# Side-chain edits in a minibinder against Heterotrichida profilin

A tyrosine on the C-terminal helix of profilin, an actin-binding protein, lies against several residues of the starting design, an 88-residue minibinder. The target is the profilin of Heterotrichida. All structures and binding outcomes here come from prediction, and none is measured.

Target sequence: MSWQSYVDQLTTKVTAHGTMEHCVEKAGIVSLADGSIWANTPDFGLYGYSVDVPTEDGASTEPCEINEVDLIRHVANNNGTSNSKAGIRIANERYYAVSHDDKEGTVYLKKNGGGGCLAKCNQCVVFASWNGAVQTAGFHPQPQNPGLCNELVEKVAQYLKSTGY

Starting binder: MKSIEELRKELEELVEQMNKAVEAGDEEAYQKYFKQYLERLRELARRAKEEGISKADPRLAKFVILAIVYLVVNGEDPGEVFKEIFGQ

In silico complex, binder last:
């Protein structure tokens, strides 16, 4: 089975499903081994860049390099703990970890106007974000919210873990 | 007994019917087709297991993930459906 073919099918169905599946803003499935993206929404990527962070004395700022590939894998492997002075950065957005579930391998995240969830599987990380300004589609539209986002990530991750991924 | 390809084609047709039901605002039709979708998905999963096809294979996995999305969006618990689909 080709991983690219698998990724293409998942991305198309999870994220491009018409008016029915706008339950999340961004989503991705990322390899734990090398950080390659197995599946993603078009607006999900993992980038390298620099931001200015306060110095330890708070008197000035200094550049901090960010490698989102390494950072998301570290956060997943360490129950939401970041090893970067810039905090948690995923898909060019900053998050704060608000809680985690060690048994499920999930980390629950907050950002301005929204949030996210990541789940560590055996070979990959499942991530999705939500934006409270965006409506879900279907028969019962509602603002995107943590309940829908978190449950989707949890259930997709549970399925992937059942397959050995 | 239907082949994996026949079951996949039926599932794709059911997805199309569910999408049309949403566009028409016909929730009753949507629920009918989704019930049929879950029944066909169970049959596909059983058939795939008999042929030694992995649960991760896209021929099966995409329909399972789509079922998860539909259930979550409608406020339903996918856990019971997993047990039904995979006989656990």
């Amino acid at each position: 089975m080709s991983w690219q073919s698998y990724v293409d099918q998942l991305t198309t169905k999870v994220t491009a499903h018409g008016t029915m599946e706008h339950c999340v803003e961004k989503a991705g499935i990322v390899s734990l081994a090398d950080g390659s993206i197995w599946a993603n929404t078009p607006d999900f990527g993992l980038y390298g860049y620099s931001v200015d962070v306060p110095t330890e004395d708070g008197a000035s700022t200094e550049p901090c390099e960010i490698n989102e590939v390494d950072l998301i894998r570290h956060v997943a492997n360490n129950n939401g703990t970041s090893n970067s002075k810039a905090g948690i950065r995923i898909a060019n957005e900053r998050y704060y970890a608000v809680s985690h579930d060690d048994k499920e391998g999930t980390v629950y995240l907050k950002k301005n106007g929204g949030g996210g969830c990541l789940a560590k599987c055996n070979q990959c990380v499942v991530f999705a974000s939500w934006n409270g300004a965006v409506q879900t589609a279907g028969f019962h539209p509602q603002p995107q919210n943590p309940g829908l986002c978190n449950e989707l990530v949890e259930k997709v991750a549970q399925y992937l873990k059942s397959t050995g991924y | 007994m239907k082949s994996i390809e026949e079951l996949r084609k039926e599932l794709e047709e059911l997805v199309e019917q569910m999408n049309k039901a949403v566009e028409a605002g016909d929730e009753e039709a949507y629920q009918k087709y989704f019930k049929q979708y879950l029944e066909r998905l169970r049959e596909l999963a059983r058939r795939a297991k008999e042929e030694g096809i992995s649960k991760a294979d896209p021929r099966l996995a995409k329909f399972v993930i789509l079922a998860i999305v539909y259930l979550v969006v409608n406020g339903e618990d996918p856990g019971e459906v997993f047990k039904e689909i995979f006989g656990q």

That tyrosine is target Y159. Binder helix 3 runs past it, helix 4 approaches it, and helices 1 and 2 meet a target loop at F139. Every edit is to the binder and is judged against the current lead, initially the starting design.

## Helix 3 and the target's terminal helices

Trial 1, N19D+I65Y+P78L, is predicted to impair binding. Beforehand, N19 grazes target H17, I65 rests on L10 and Y159, and P78 lies against K155. The variant has no reliable pose. Tyrosine may crowd position 65, but the three effects cannot be separated.

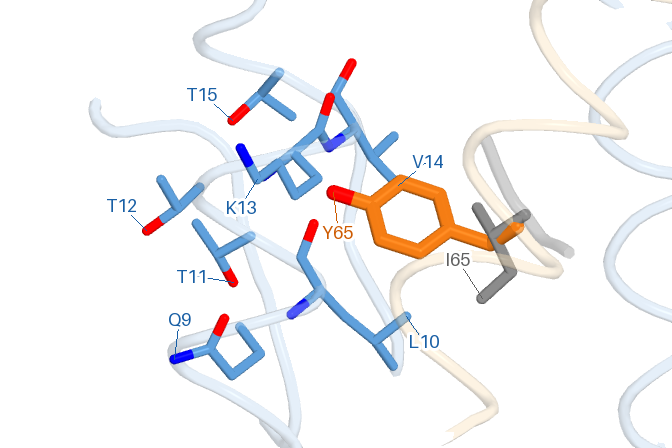
I65Y superposed near target Q9, L10 and V14, with the old side chain gray, the new one orange and target residues blue. Each close-up shows one of several predicted models, with close polar atoms joined by dashes; the text counts only contacts that most of the models share.

With V69E in trial 2, predicted affinity falls sharply. V69 only brushes target L152, yet glutamate leaves no dependable pose. Placing a charge beside that leucine, near the acidic target E21, is a plausible cause.

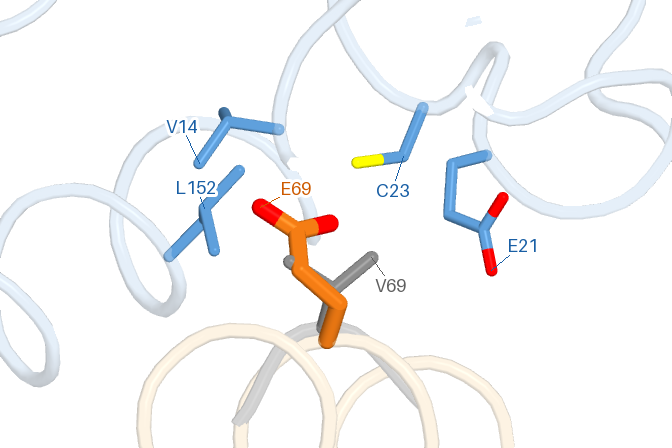
V69E superposed near target E21, C23 and L152.

Trial 3 introduces V72A, and the modelled interface deteriorates. Valine sits against target L148, E151 and L152, whereas the alanine variant cannot be placed with confidence. Removing two methyl groups probably leaves this largely nonpolar patch underfilled.

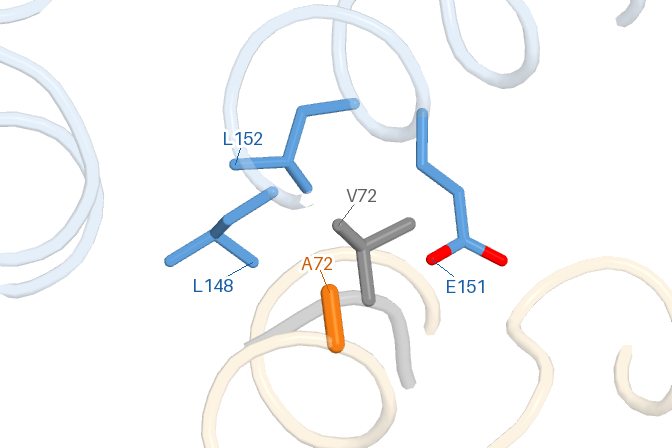
V72A beside target L148, E151 and L152.

In trial 4, E27R+I65Q+V69R is predicted to be very harmful. Binder E27 originally lies on target F139 and hydrogen-bonds to H140, while I65 and V69 face hydrophobic residues. The edits reverse one charge and make two nonpolar positions polar. No convincing pose remains to distinguish their effects.

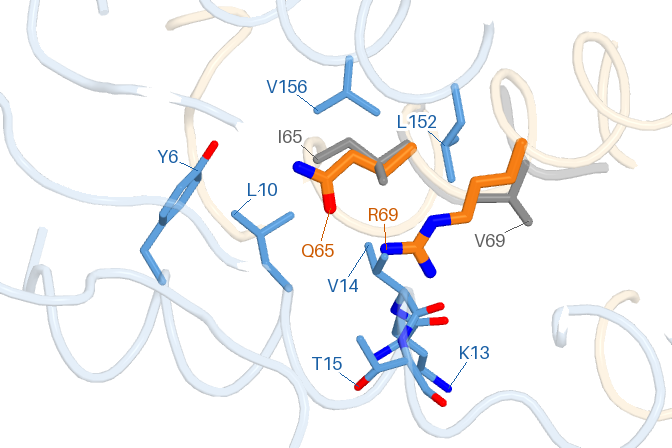
I65Q and V69R superposed near target L10, L152 and V156.

For I68L in trial 5, predicted affinity decreases. Isoleucine reaches target K155 and V156, but leucine keeps only K155. Binder D77 also ceases to sit near the like charge of target E151, without rescuing the design. Since the two side chains are isomers, branching appears to matter here.

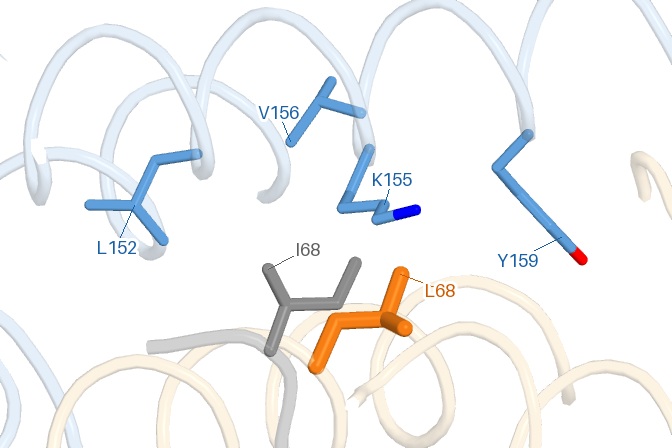
I68L beside target K155, V156 and Y159.

## The rim and the surroundings of target Y159

Trial 6 tests G79S, and the modelled interface improves. Glycine in helix 4 has no persistent target contact, and serine just grazes K155. So light a touch explains little, although replacing a flexible glycine may steady the helix. G79S enters the current lead.

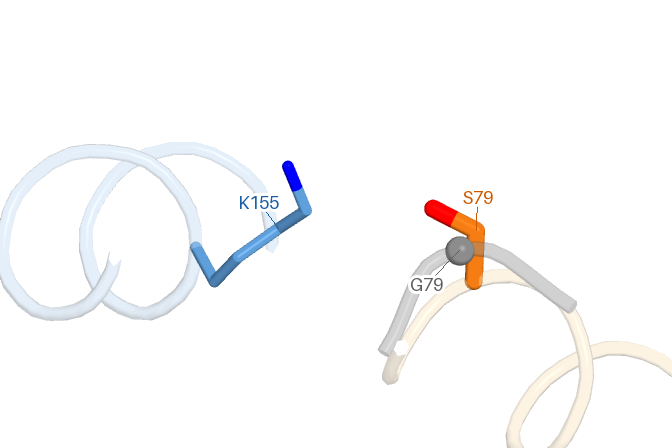
G79S beside target K155.

G25Q, in trial 7, is predicted to be harmless but brings no clear gain. The loop glycine brushes target F139, while glutamine hydrogen-bonds to the backbone of G138. Binder P58 meanwhile loses target M1, so the changes may offset each other. The edit is not retained.

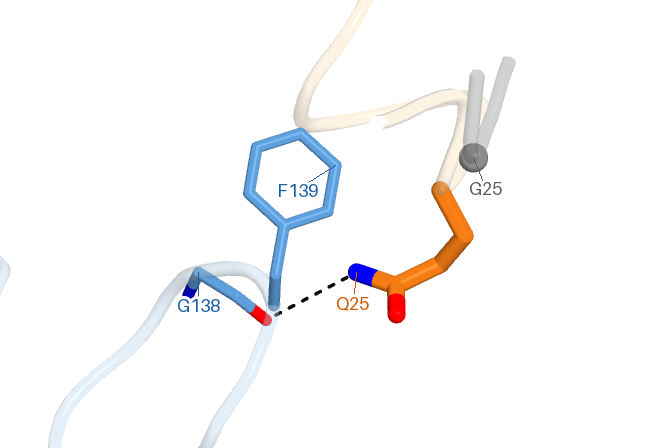
G25Q beside target G138 and F139.

Trial 8 makes I65T, and predicted affinity falls. Isoleucine sits firmly against target Y159, which threonine scarcely reaches. The shorter, hydroxyl-bearing side chain probably offers too little nonpolar surface to the ring.

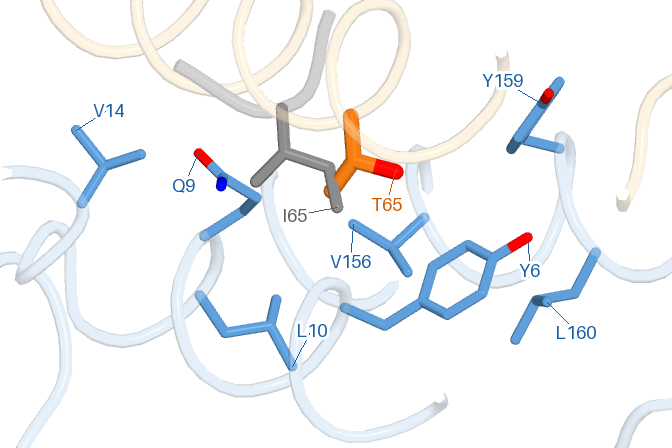
I65T among target Y6, L10, V156 and Y159.

In trial 9, F82V is predicted to be helpful. Although F82 of helix 4 meets target Y159 in the starting design, it has no stable target contact in the current lead. Valine touches the ring lightly, while binder E27 loses its hydrogen bond to H140 and P58 loses M1. These contacts do not account for the gain. F82V is carried forward alongside G79S.

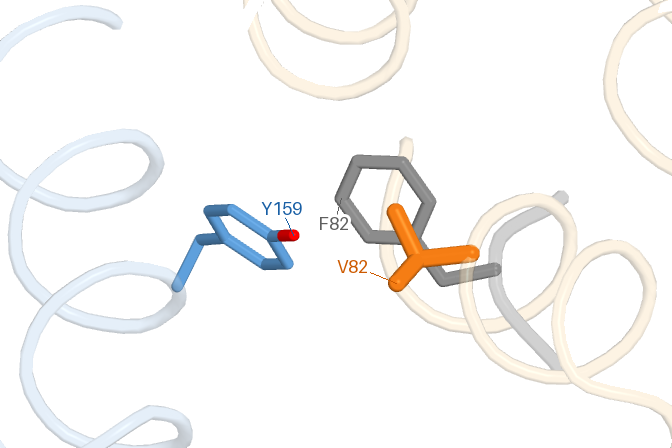
F82V beside target Y159.

Trial 10 combines K55P+L66E+V82F, and predicted affinity decreases steeply. Proline preserves the backbone hydrogen bond from loop position 55 to target Y159. E66 brushes H17 where leucine had no regular partner, the restored F82 gives up valine's light touch on Y159, and binder I68 gains V156. Undoing F82V may contribute, but these modest shifts leave the size of the loss unexplained.

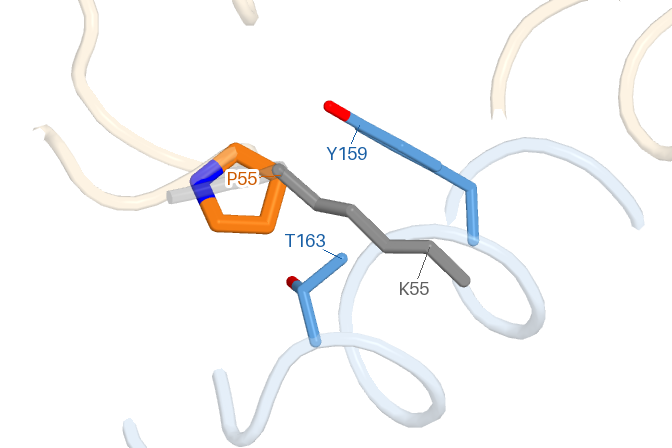
K55P beside target Y159 and T163.

With A61Q+V64F+I65A in trial 11, the modelled interface deteriorates badly. All three original helix 3 residues bear on target Y159. The binder now takes another pose, with Q61 and A65 against W38 and Y165, and F64 against Y165. Enlarging two side chains while shrinking the third likely spoils the surface that fits the ring.

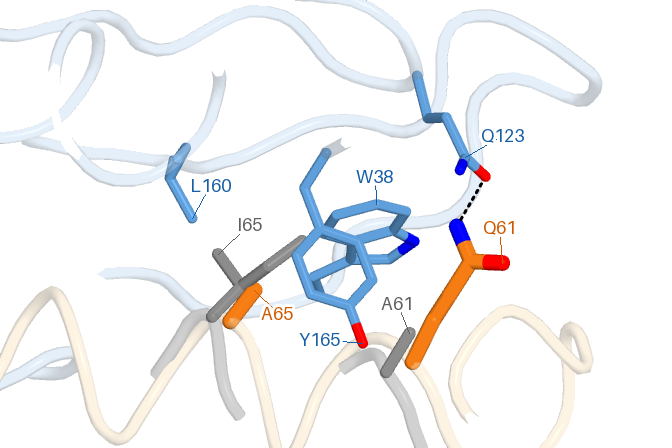
A61Q and I65A in superposed designs, near target W38, L160 and Y165.

The edit in trial 12, F86A, is predicted to be harmful. Phenylalanine in helix 4 lies against target Y159, whereas alanine only skims Y159 and S162. Binder I68 loses Y159 too. Regained contacts from E27 to H140, P58 to M1 and V72 to L148 do not compensate, suggesting that covering the tyrosine matters more.

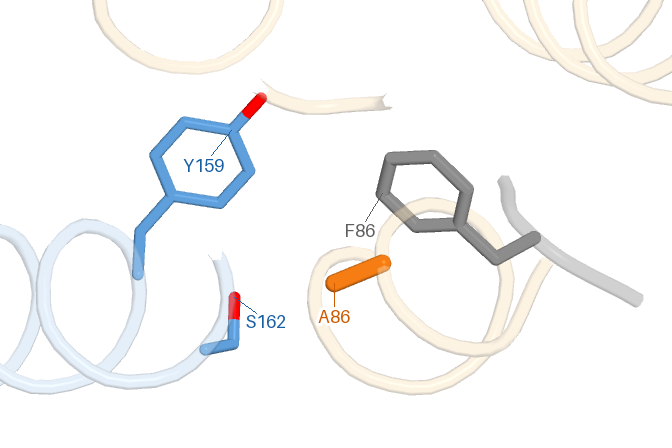
F86A beside target Y159 and S162.

Trial 13 tries I65V, which is predicted to impair binding. The binder shifts pose, and position 65 leaves target Y159 for I29, W38, L160 and Y165. Valine is nonpolar but one carbon shorter than isoleucine. Together with I65T, this suggests that the position needs isoleucine's reach.

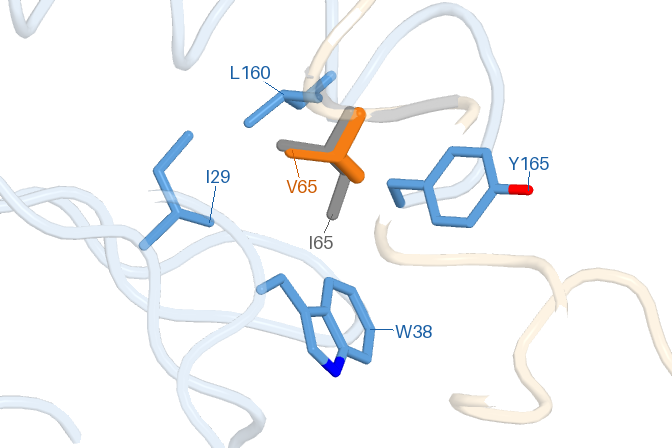
I65V in superposed designs, near target I29, W38, L160 and Y165.

## The target's N-terminal region and loops

Under V15H+E27V+P58L in trial 14, predicted affinity falls steeply. In the current lead, V15 of helix 1 has no consistent target contact, E27 lies on F139, and P58 at the start of helix 3 grazes L10. The variant yields no trustworthy pose, so the cause could lie at the interface or within the binder's fold.

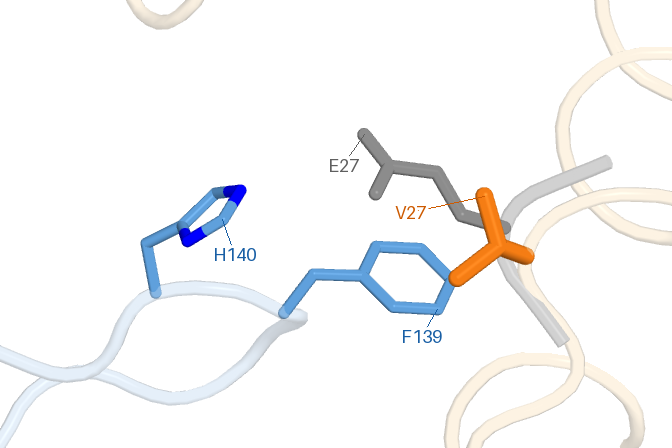
E27V superposed near target F139 and H140.

Trial 15 brings R8E+P58G+L66R, and predicted affinity rises. Position 8 in helix 1 has no steady target partner in either form. G58 trades proline's faint contact with L10 for light ones with M1, S2 and S5. Unlike leucine, R66 lies along target Q9 and hydrogen-bonds to it, a pairing suited to arginine's long chain and donor groups.

Elsewhere, binder V69 gains target E21, I68 loses Y159, and D77 again nears E151. The Q9 bond is an attractive explanation, but no variant isolates it. All three edits join the current lead.

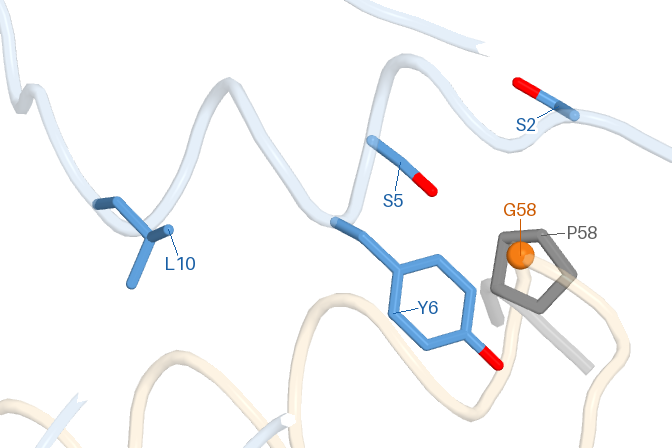
P58G beside target S2, S5, Y6 and L10.

In trial 16, E23M+D26N+V69I is predicted to impair binding severely. E23 of helix 1 normally rests on target H17 and G18 and hydrogen-bonds to the G18 backbone, D26 brushes F139, and V69 meets E21 and L152. In the altered pose, M23 and N26 lack stable contacts and I69 lies on I29. Methionine cannot reproduce the carboxylate's hydrogen bond, though any of the edits may be responsible.

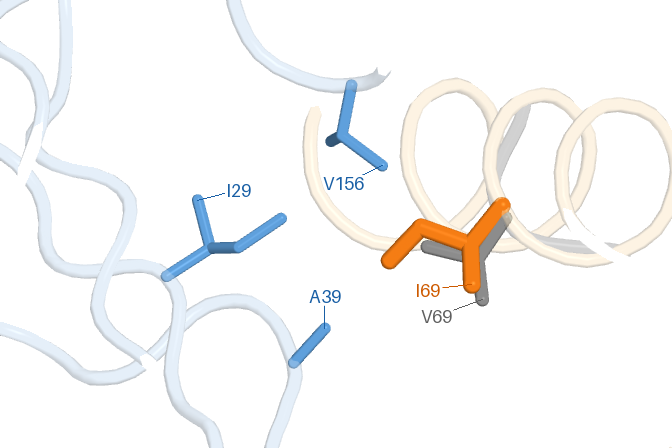
V69I in superposed designs, near target I29, A39 and V156.

N19F follows in trial 17, and the modelled interface deteriorates markedly. Asparagine in helix 1 lightly touches target T15, H17, G18 and M20. Phenylalanine instead meets M1 in a different pose, possibly because the ring does not fit so close to that loop.

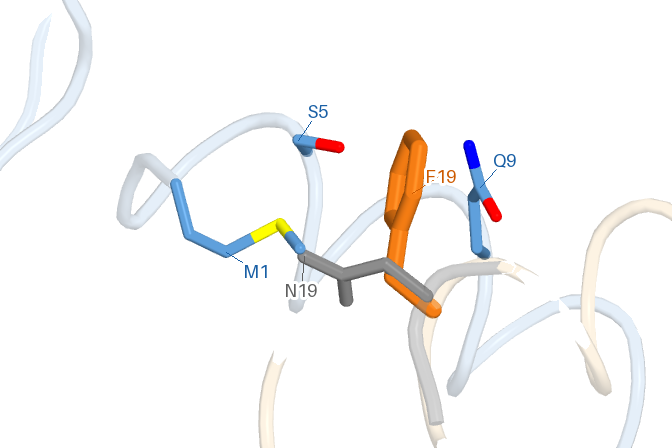
N19F in superposed designs, near target M1, S5 and Q9.

For V22M in trial 18, predicted affinity decreases greatly. Valine in helix 1 nestles against target G138 and F139, while methionine only grazes A16 in a rearranged complex. Both are hydrophobic, so the loop seems to favor valine's compact shape.

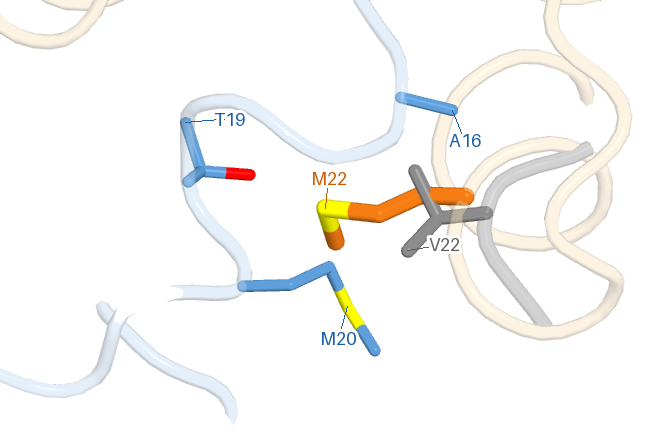
V22M in superposed designs, near target A16, T19 and M20.

## The interface as a whole

The best design comes from trial 15 and carries R8E+P58G+L66R+G79S+F82V. Its interface is modelled with confidence, and its predicted binding is far better than that of the starting design.

Final binder: MKSIEELEKELEELVEQMNKAVEAGDEEAYQKYFKQYLERLRELARRAKEEGISKADGRLAKFVIRAIVYLVVNGEDPSEVVKEIFGQ

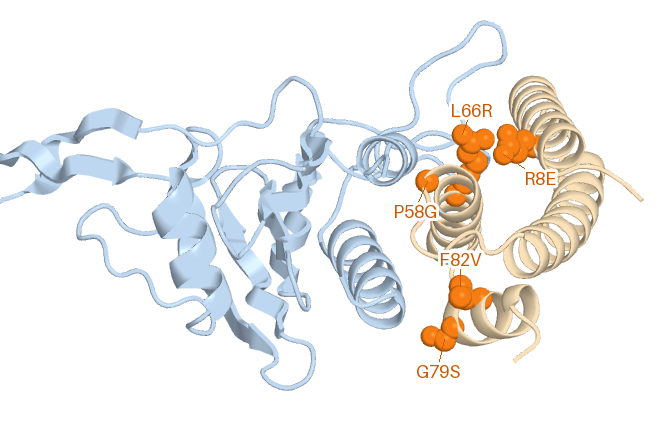
The final complex, with the target pale blue, the binder pale orange and side chains that differ from the start as orange spheres.

The predictions favor a closely fitted nonpolar surface around target Y159, formed by binder V64, isoleucine at 65 and phenylalanine at 86, with a backbone hydrogen bond from position 55. Further along helix 3, they favor isoleucine at 68 against target K155 and valines at 69 and 72 against L152. On the other side, compact V22 joins E27 and Y30 on target F139.

At the edges, valine is preferred to phenylalanine at binder position 82, and serine to glycine at 79. The best model also pairs binder R66 with target Q9 and binder E23 with the G18 backbone, although neither bond is tested alone. The changes to avoid, by these predictions, are shortening binder positions 65, 72 or 86, placing a negative charge at 69, and adding bulk at 19 or 22. Even conservative swaps such as I65V and I68L lower predicted affinity, so this target appears to select for shape as well as hydrophobicity.